Side-chain swaps in a nanobody against a DUF306 protein

The target is a DUF306 domain-containing protein from Flavobacteriaceae bacterium: MRGLHFTTRLDSLNTMLFGAFIVIGLMGSCGGSKTLKESQIPAPSGLYHVIAIEEMSLSETQPTLNFDLEQNRLTGNAGCNQFGGRLILRQENISVDSLMATKMYCSDAVMAIEYKFLRHIGRPMQWTQNGDTLSLSADESPYIMIAVKTKDQ

The starting nanobody, numbered sequentially rather than by an antibody scheme: DVQLVESGGGLVQPGGSLRLSCAASGRTLSTYAMGWFRQAPGKEREFVVAILNEKEIIDAVSLEGRFTISRDNAKNTVYLQINSLRPEDTAVYYCASTNISSFWGRDFIQAFKYWGQGTLVTVSS

Modelled complex:
Amino acid sequence: MRGLHFTTRLDSLNTMLFGAFIVIGLMGSCGGSKTLKESQIPAPSGLYHVIAIEEMSLSETQPTLNFDLEQNRLTGNAGCNQFGGRLILRQENISVDSLMATKMYCSDAVMAIEYKFLRHIGRPMQWTQNGDTLSLSADESPYIMIAVKTKDQ
Amino acid sequence: DVQLVESGGGLVQPGGSLRLSCAASGRTLSTYAMGWFRQAPGKEREFVVAILNEKEIIDAVSLEGRFTISRDNAKNTVYLQINSLRPEDTAVYYCASTNISSFWGRDFIQAFKYWGQGTLVTVSS
Repeated sequence: MRGLHFTTRLDSLNTMLFGAFIVIGLMGSCGGSKTLKESQIPAPSGLYHVIAIEEMSLSETQPTLNFDLEQNRLTGNAGCNQFGGRLILRQENISVDSLMATKMYCSDAVMAIEYKFLRHIGRPMQWTQNGDTLSLSADESPYIMIAVKTKDQ
Repeated sequence: DVQLVESGGGLVQPGGSLRLSCAASGRTLSTYAMGWFRQAPGKEREFVVAILNEKEIIDAVSLEGRFTISRDNAKNTVYLQINSLRPEDTAVYYCASTNISSFWGRDFIQAFKYWGQGTLVTVSS
């Protein structure tokens, strides 16, 4: 079986062009210019799994985040239930409009994780990304969730 | 064609409860997804809760589970139970239906094809 060539050689170039706008947004923040770390941080795309919420490391129950930038949707599993909503992604900010979820009940431990996850996803957050690690923060907490991009097969 | 008629709206006090009904006619809706939406003054219509088939319920997370949908296939009717009413729940409530099979990649309001005319719920002290 042929793995389709990654398409893509020219697609790599297109990706670089889209990344340029991230630099400008970061440089425009306040008087203490934010470090231009990899000035063109690409927006999160594809599937991530959450490895920590509010300083709690997650192992057995890891919510997922699927960023569909073509349809402007965020979907995934919150622990027990599927969820989805309209993704509003800005240079430093992320929010989810019309957040919805299924109504199944799992163990108390799973539901506790899901409750925290959905509370955070339901509010505006700031995001940063370093490699495959996505960090989400809000208010006083520098990192309310940490997620890692899931490798495709 | 499907015709949907909502009823049961009215004036209630904060903390109260209300049950809305949506009677369907024209076609049997047992294989359709049924949903409730609402539109507050000056706001866009928003999703409240839906029942897919007989088992799967999807609700708006921001509404904190205060809205419960149920279906009576014998009467071709769906219900919306609204508990712990708050002033921000004041809106026109719409019943809607669709035969769509994919939900998570879509905006629900665009996926619903048939709409009732709405019933007004007013929550005031």

All structures and binding outcomes here are computed predictions, not measurements.

Design 1 makes Glu56Met + Ile58Glu + Trp104Phe in the starting nanobody, and the predicted call is far worse. Originally, CDR2 residues Glu56 and Ile58 rest against target Thr102 and Met100, respectively, while Trp104 in CDR3 covers target Gln82 to Gly84 and Met100 to Thr102. The variant cannot be placed reliably. A charge beside the nonpolar methionine may be costly, but the three effects cannot be separated. The start remains the current lead.

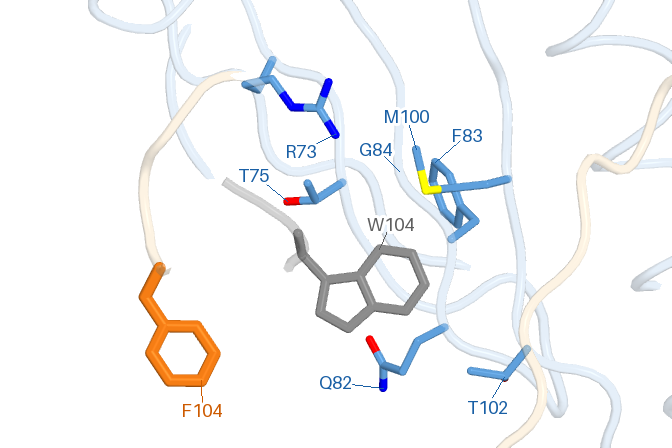
Trp104Phe laid onto the earlier pose, with the old side chain gray, the new one orange, and target residues including Gln82, Phe83 and Met100 blue. Dashes in these pictures mark polar contacts in a single prediction; some don't hold up in repeat predictions, and the text doesn't count them.

Design 2 is Asp107Gly, in CDR3, and its predicted affinity comes out about even with the current lead. The aspartate only grazes target Arg73, and glycine holds no lasting contact. Binder Arg106 and Ile109 gain contacts with target Gln71 and Met100, while binder Trp104 loses its hold on target Arg73 and Thr102. These changes may offset each other. The swap is not kept.

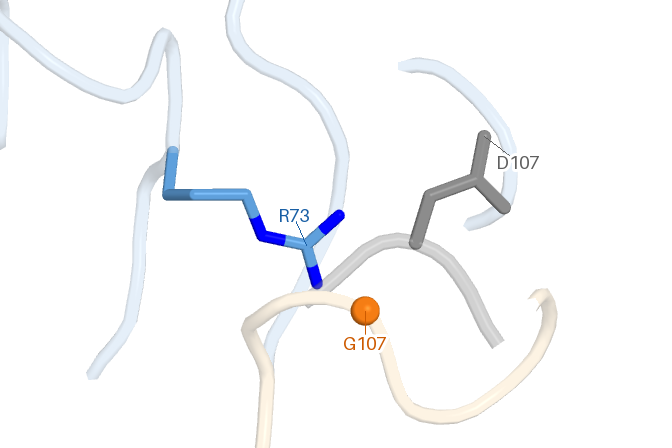
Asp107Gly beside target Arg73.

Design 3, Arg106Leu in CDR3, is computed to bind more tightly. The arginine has a backbone hydrogen bond to target Arg73, whereas leucine merely brushes that residue, and binder Trp104 loses its own bond there too. The contacts therefore do not explain the gain, though removing a positive charge near another arginine could ease repulsion. This becomes the current lead.

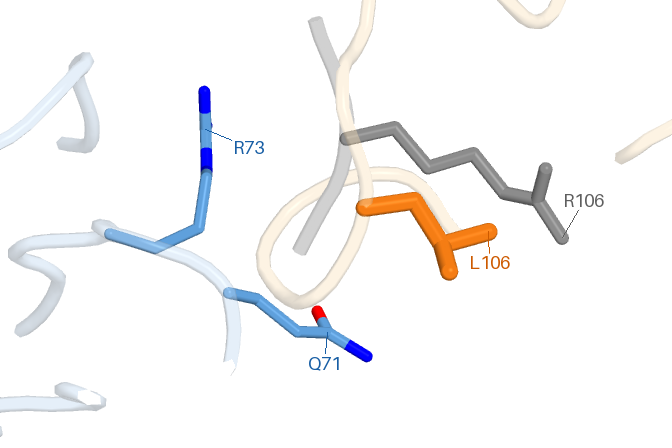
Arg106Leu with target Gln71 and Arg73.

Design 4 is Asp59Arg, in CDR2, and the predicted verdict is greatly reduced binding. The aspartate pairs its backbone with target Ala101 and forms a salt bridge to target Lys103. With arginine, the nanobody adopts a different pose, and that backbone bonds to target Ser57 instead. Reversing the charge probably turns attraction to the lysine into repulsion. Asp59 stays.

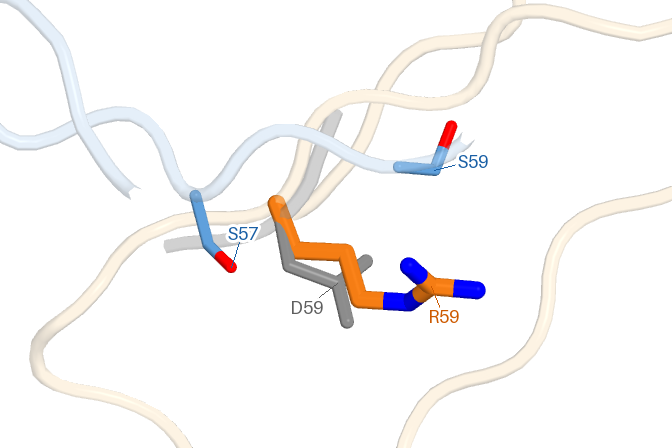
Asp59Arg near target Ser57 and Ser59, with the old binder laid onto the new pose.

In design 5, Gly105Met + Asp107Pro + Phe108Ser is predicted to hinder binding severely. The pose moves with these CDR3 swaps: Met105 skims target Arg73, Pro107 leans on target Met100, and Ser108 loses the phenylalanine's light touch on that methionine. Removing a flexible glycine while adding a rigid proline may reshape the loop, but no single swap can be blamed. None is kept.

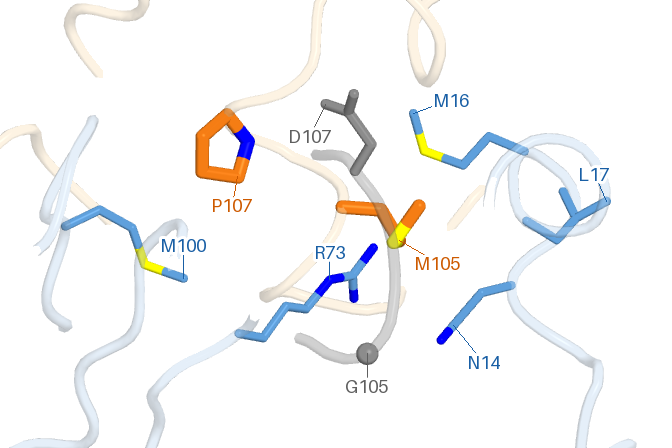
Gly105Met and Asp107Pro with target Asn14, Met16, Leu17, Arg73 and Met100, the old binder laid onto the new pose.

Design 6, bearing Gly105Thr, is predicted to perform much like the current lead. Neither residue at this CDR3 position engages the target consistently. The pose shifts somewhat, and binder Leu106 settles against target Arg73 and Gly84 without evident benefit. The position seems to tolerate a small side chain, but glycine stays.

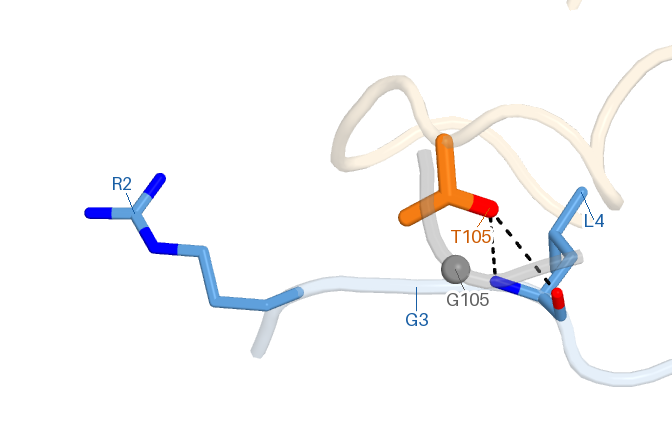
Gly105Thr near target Arg2, Gly3 and Leu4, with the old binder laid onto the new pose.

Design 7 is Ile57Leu + Ile58Leu + Trp104Leu, and the predicted call is no real difference. In CDR2, Leu57 preserves the backbone pairing with target Lys103, and Leu58 adds target Ala101 to the existing contacts with Met100 and Thr102. In CDR3, Trp104 only skims target Arg73 and Thr75 in the current lead, and Leu104 rests on that threonine. These nonpolar replacements appear tolerated together, but the current lead stands.

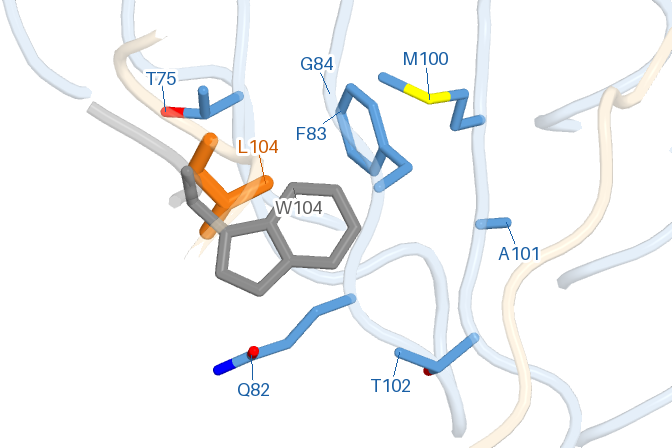
Trp104Leu with target residues including Thr75, Gln82, Phe83 and Met100.

Design 8 is Ile58Asp, and its predicted affinity comes out far behind the current lead. This CDR2 isoleucine lies against target Met100 and Thr102, and with aspartate no trustworthy complex emerges. Burying a carboxylate there would likely strip away its water without supplying a partner charge. The same penalty may have contributed in design 1. Ile58 stays.

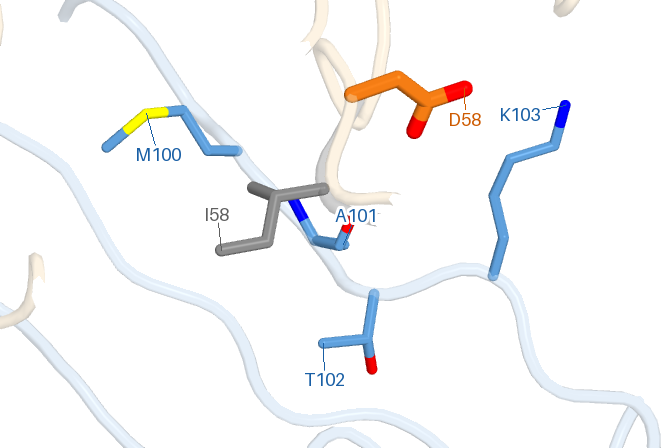
Ile58Asp laid onto the earlier pose, beside target Met100 through Lys103.

Design 9, Ile57Leu + Asp59Pro + Phe108Trp, is computed to bind far more weakly. Its placement is too uncertain to read new contacts. Proline at CDR2 position 59 is a plausible cause, since it has no charge for target Lys103 and no amide hydrogen for backbone pairing near target Ala101. The larger CDR3 ring near target Met100 could also matter. All three swaps are dropped.

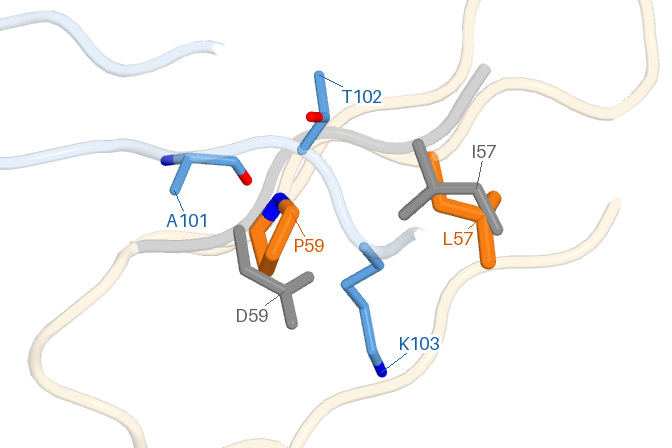
Asp59Pro and Ile57Leu laid onto the earlier pose, beside target Ala101, Thr102 and Lys103.

Design 10 is Ile57Leu + Trp104Leu + Phe108Pro, and the predicted verdict is improved binding. Leu57 maintains the CDR2 pairing with target Lys103. In CDR3, Leu104 replaces the tryptophan's glancing contacts with packing against target Gln82, Phe83 and Met100, plus a backbone hydrogen bond to target Arg73. Pro108 sits more firmly on that methionine than phenylalanine does, while binder Ile58 lets go of it.

Design 7 shares the leucines at 57 and 104, which suggests that proline helps position the loop. That design also changes residue 58, however, so the comparison does not isolate the proline. All three swaps join Arg106Leu in the current lead.

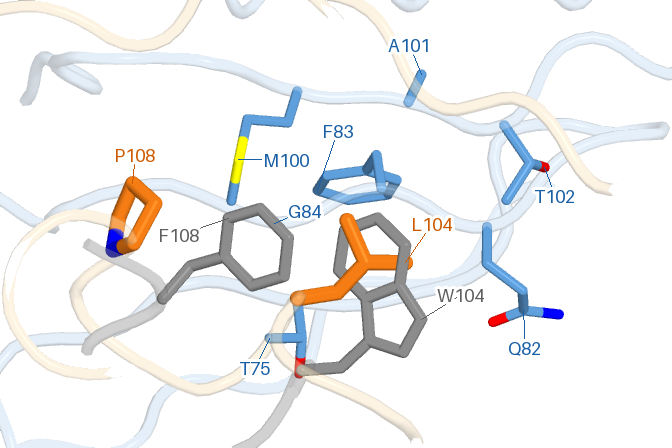
Trp104Leu and Phe108Pro with target residues including Gln82, Phe83 and Met100.

In design 11, Leu104Ser is predicted to hinder binding. Serine gives up this CDR3 position's contacts with target Gln82, Phe83 and Met100, along with the bond to target Arg73. Binder Ile58 picks up target Met100 and Ala101, apparently without making up the loss. Serine is probably too small and polar to cover this patch. Leu104 stays.

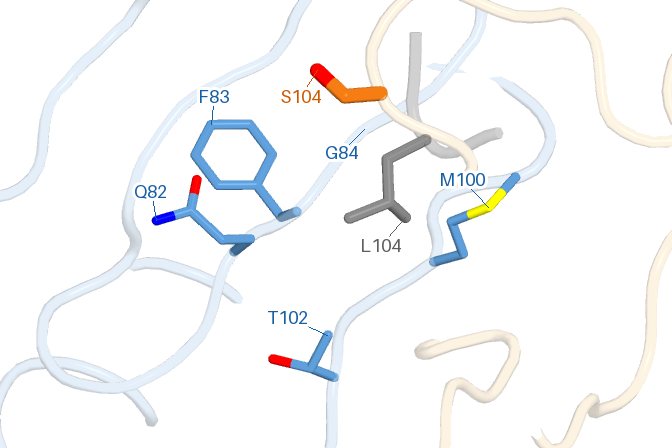
Leu104Ser with target Gln82, Phe83, Gly84, Met100 and Thr102.

Design 12, bearing Leu57Asn + Leu104Phe + Leu106Phe, is predicted to underperform the current lead. Asn57 loses the backbone pairing with target Lys103 and makes only faint contacts along that stretch. Both CDR3 phenylalanines retain backbone bonds to target Arg73, and Phe104 extends its reach to target Ala101 and Thr102. The loosened CDR2 is the visible loss, though the added rings may carry their own cost. None is kept.

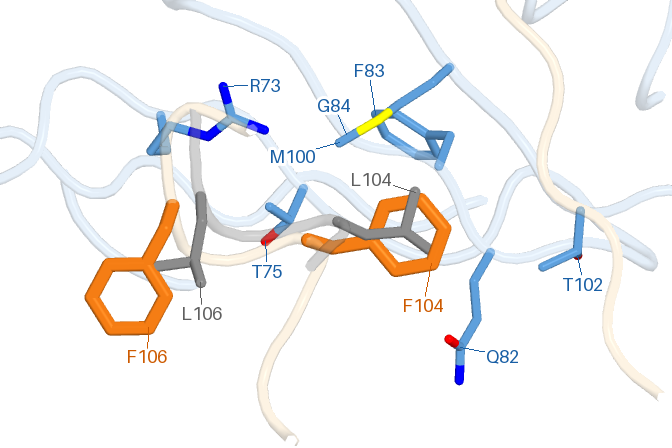
Leu104Phe and Leu106Phe with target residues including Arg73, Gln82, Phe83 and Met100.

Design 13 is Asp59Asn, in CDR2, and the predicted call is worse. Asparagine keeps the backbone bond to target Ala101 but loses both the salt bridge and the packing with target Lys103. Because the two side chains are nearly the same size, this points to the negative charge itself, consistent with the arginine and proline designs. Asp59 stays.

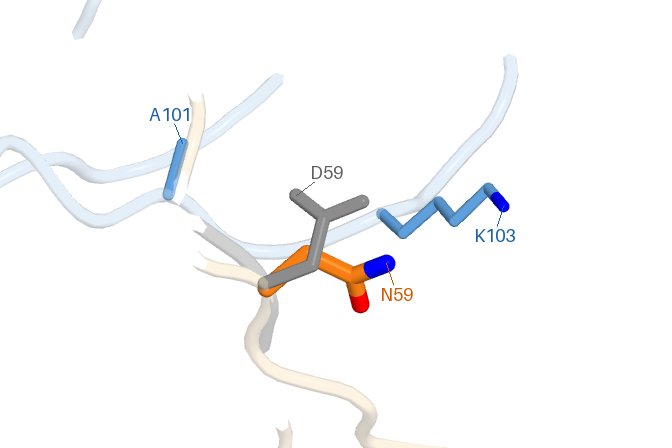
Asp59Asn with target Ala101 and Lys103.

Design 14 is Leu57Val + Leu106Phe + Asp107Glu, and its predicted affinity comes out behind the current lead. Val57 holds the CDR2 pairing with target Lys103. In CDR3, Glu107 still only grazes target Arg73, and Phe106 lies against target Phe83, Gly84 and Met100. Binder Ile58 also gains packing, but binder positions 104 and 106 both lose their backbone bonds to target Arg73, which may outweigh the gains. The swaps are dropped.

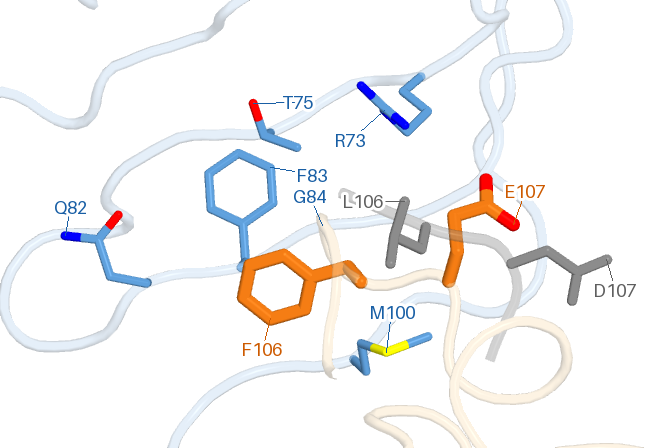
Leu106Phe and Asp107Glu with target residues including Arg73, Phe83 and Met100, the old binder laid onto the new pose.

Design 15, Leu57Val + Phe103Trp + Leu104Ile, is computed to bind far more weakly. Val57 in CDR2 still pairs with target Lys103, Trp103 in CDR3 still meets target Met100, and neighboring Ile104 retains the leucine's partners. Binder Ile58 even gains target Met100 and Ala101, so the contacts do not explain the drop. Strain from beta-branched side chains or the larger ring is possible. None is kept.

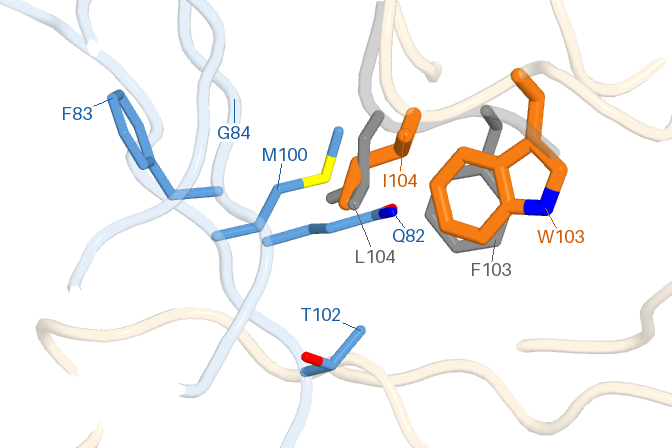
Leu104Ile and Phe103Trp with target Gln82, Phe83, Gly84, Met100 and Thr102.

The best overall is design 10, carrying Ile57Leu + Trp104Leu + Arg106Leu + Phe108Pro. It is predicted to bind far better than the start, with a confidently modelled interface.

Its sequence: DVQLVESGGGLVQPGGSLRLSCAASGRTLSTYAMGWFRQAPGKEREFVVAILNEKELIDAVSLEGRFTISRDNAKNTVYLQINSLRPEDTAVYYCASTNISSFLGLDPIQAFKYWGQGTLVTVSS

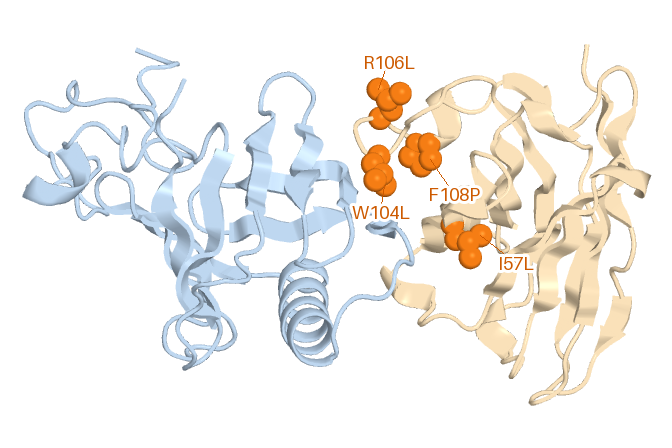
The whole final complex, with the target pale blue, the binder pale orange, and side chains that differ from the start as orange spheres.

The predictions favor a binder that follows the target's Leu99 to Lys103 stretch, with binder positions 57, 59 and 61 bonding backbone to backbone with target Lys103, Ala101 and Leu99. Binder position 59 does best as aspartate, offering a negative charge to the lysine, while 57 and 58 suit isoleucine or leucine. Target Met100 is the nonpolar hub, surrounded by framework Phe47 and Val61 and by CDR3 Phe103, Leu104 and Pro108.

In CDR3, the favored combination has leucine at 104 covering target Gln82 and Phe83, leucine rather than arginine at 106, and proline at 108, with backbone hydrogen bonds from binder 104 through 106 to target Arg73. Binder positions 105 and 107 each tolerate a modest single swap. The predictions argue against an acid at binder 58, a lost or reversed charge at 59, and a small polar residue at 104. Designs that introduce larger aromatic side chains into CDR3, or valine or asparagine at 57, also fare worse, although those swaps appear only in combinations.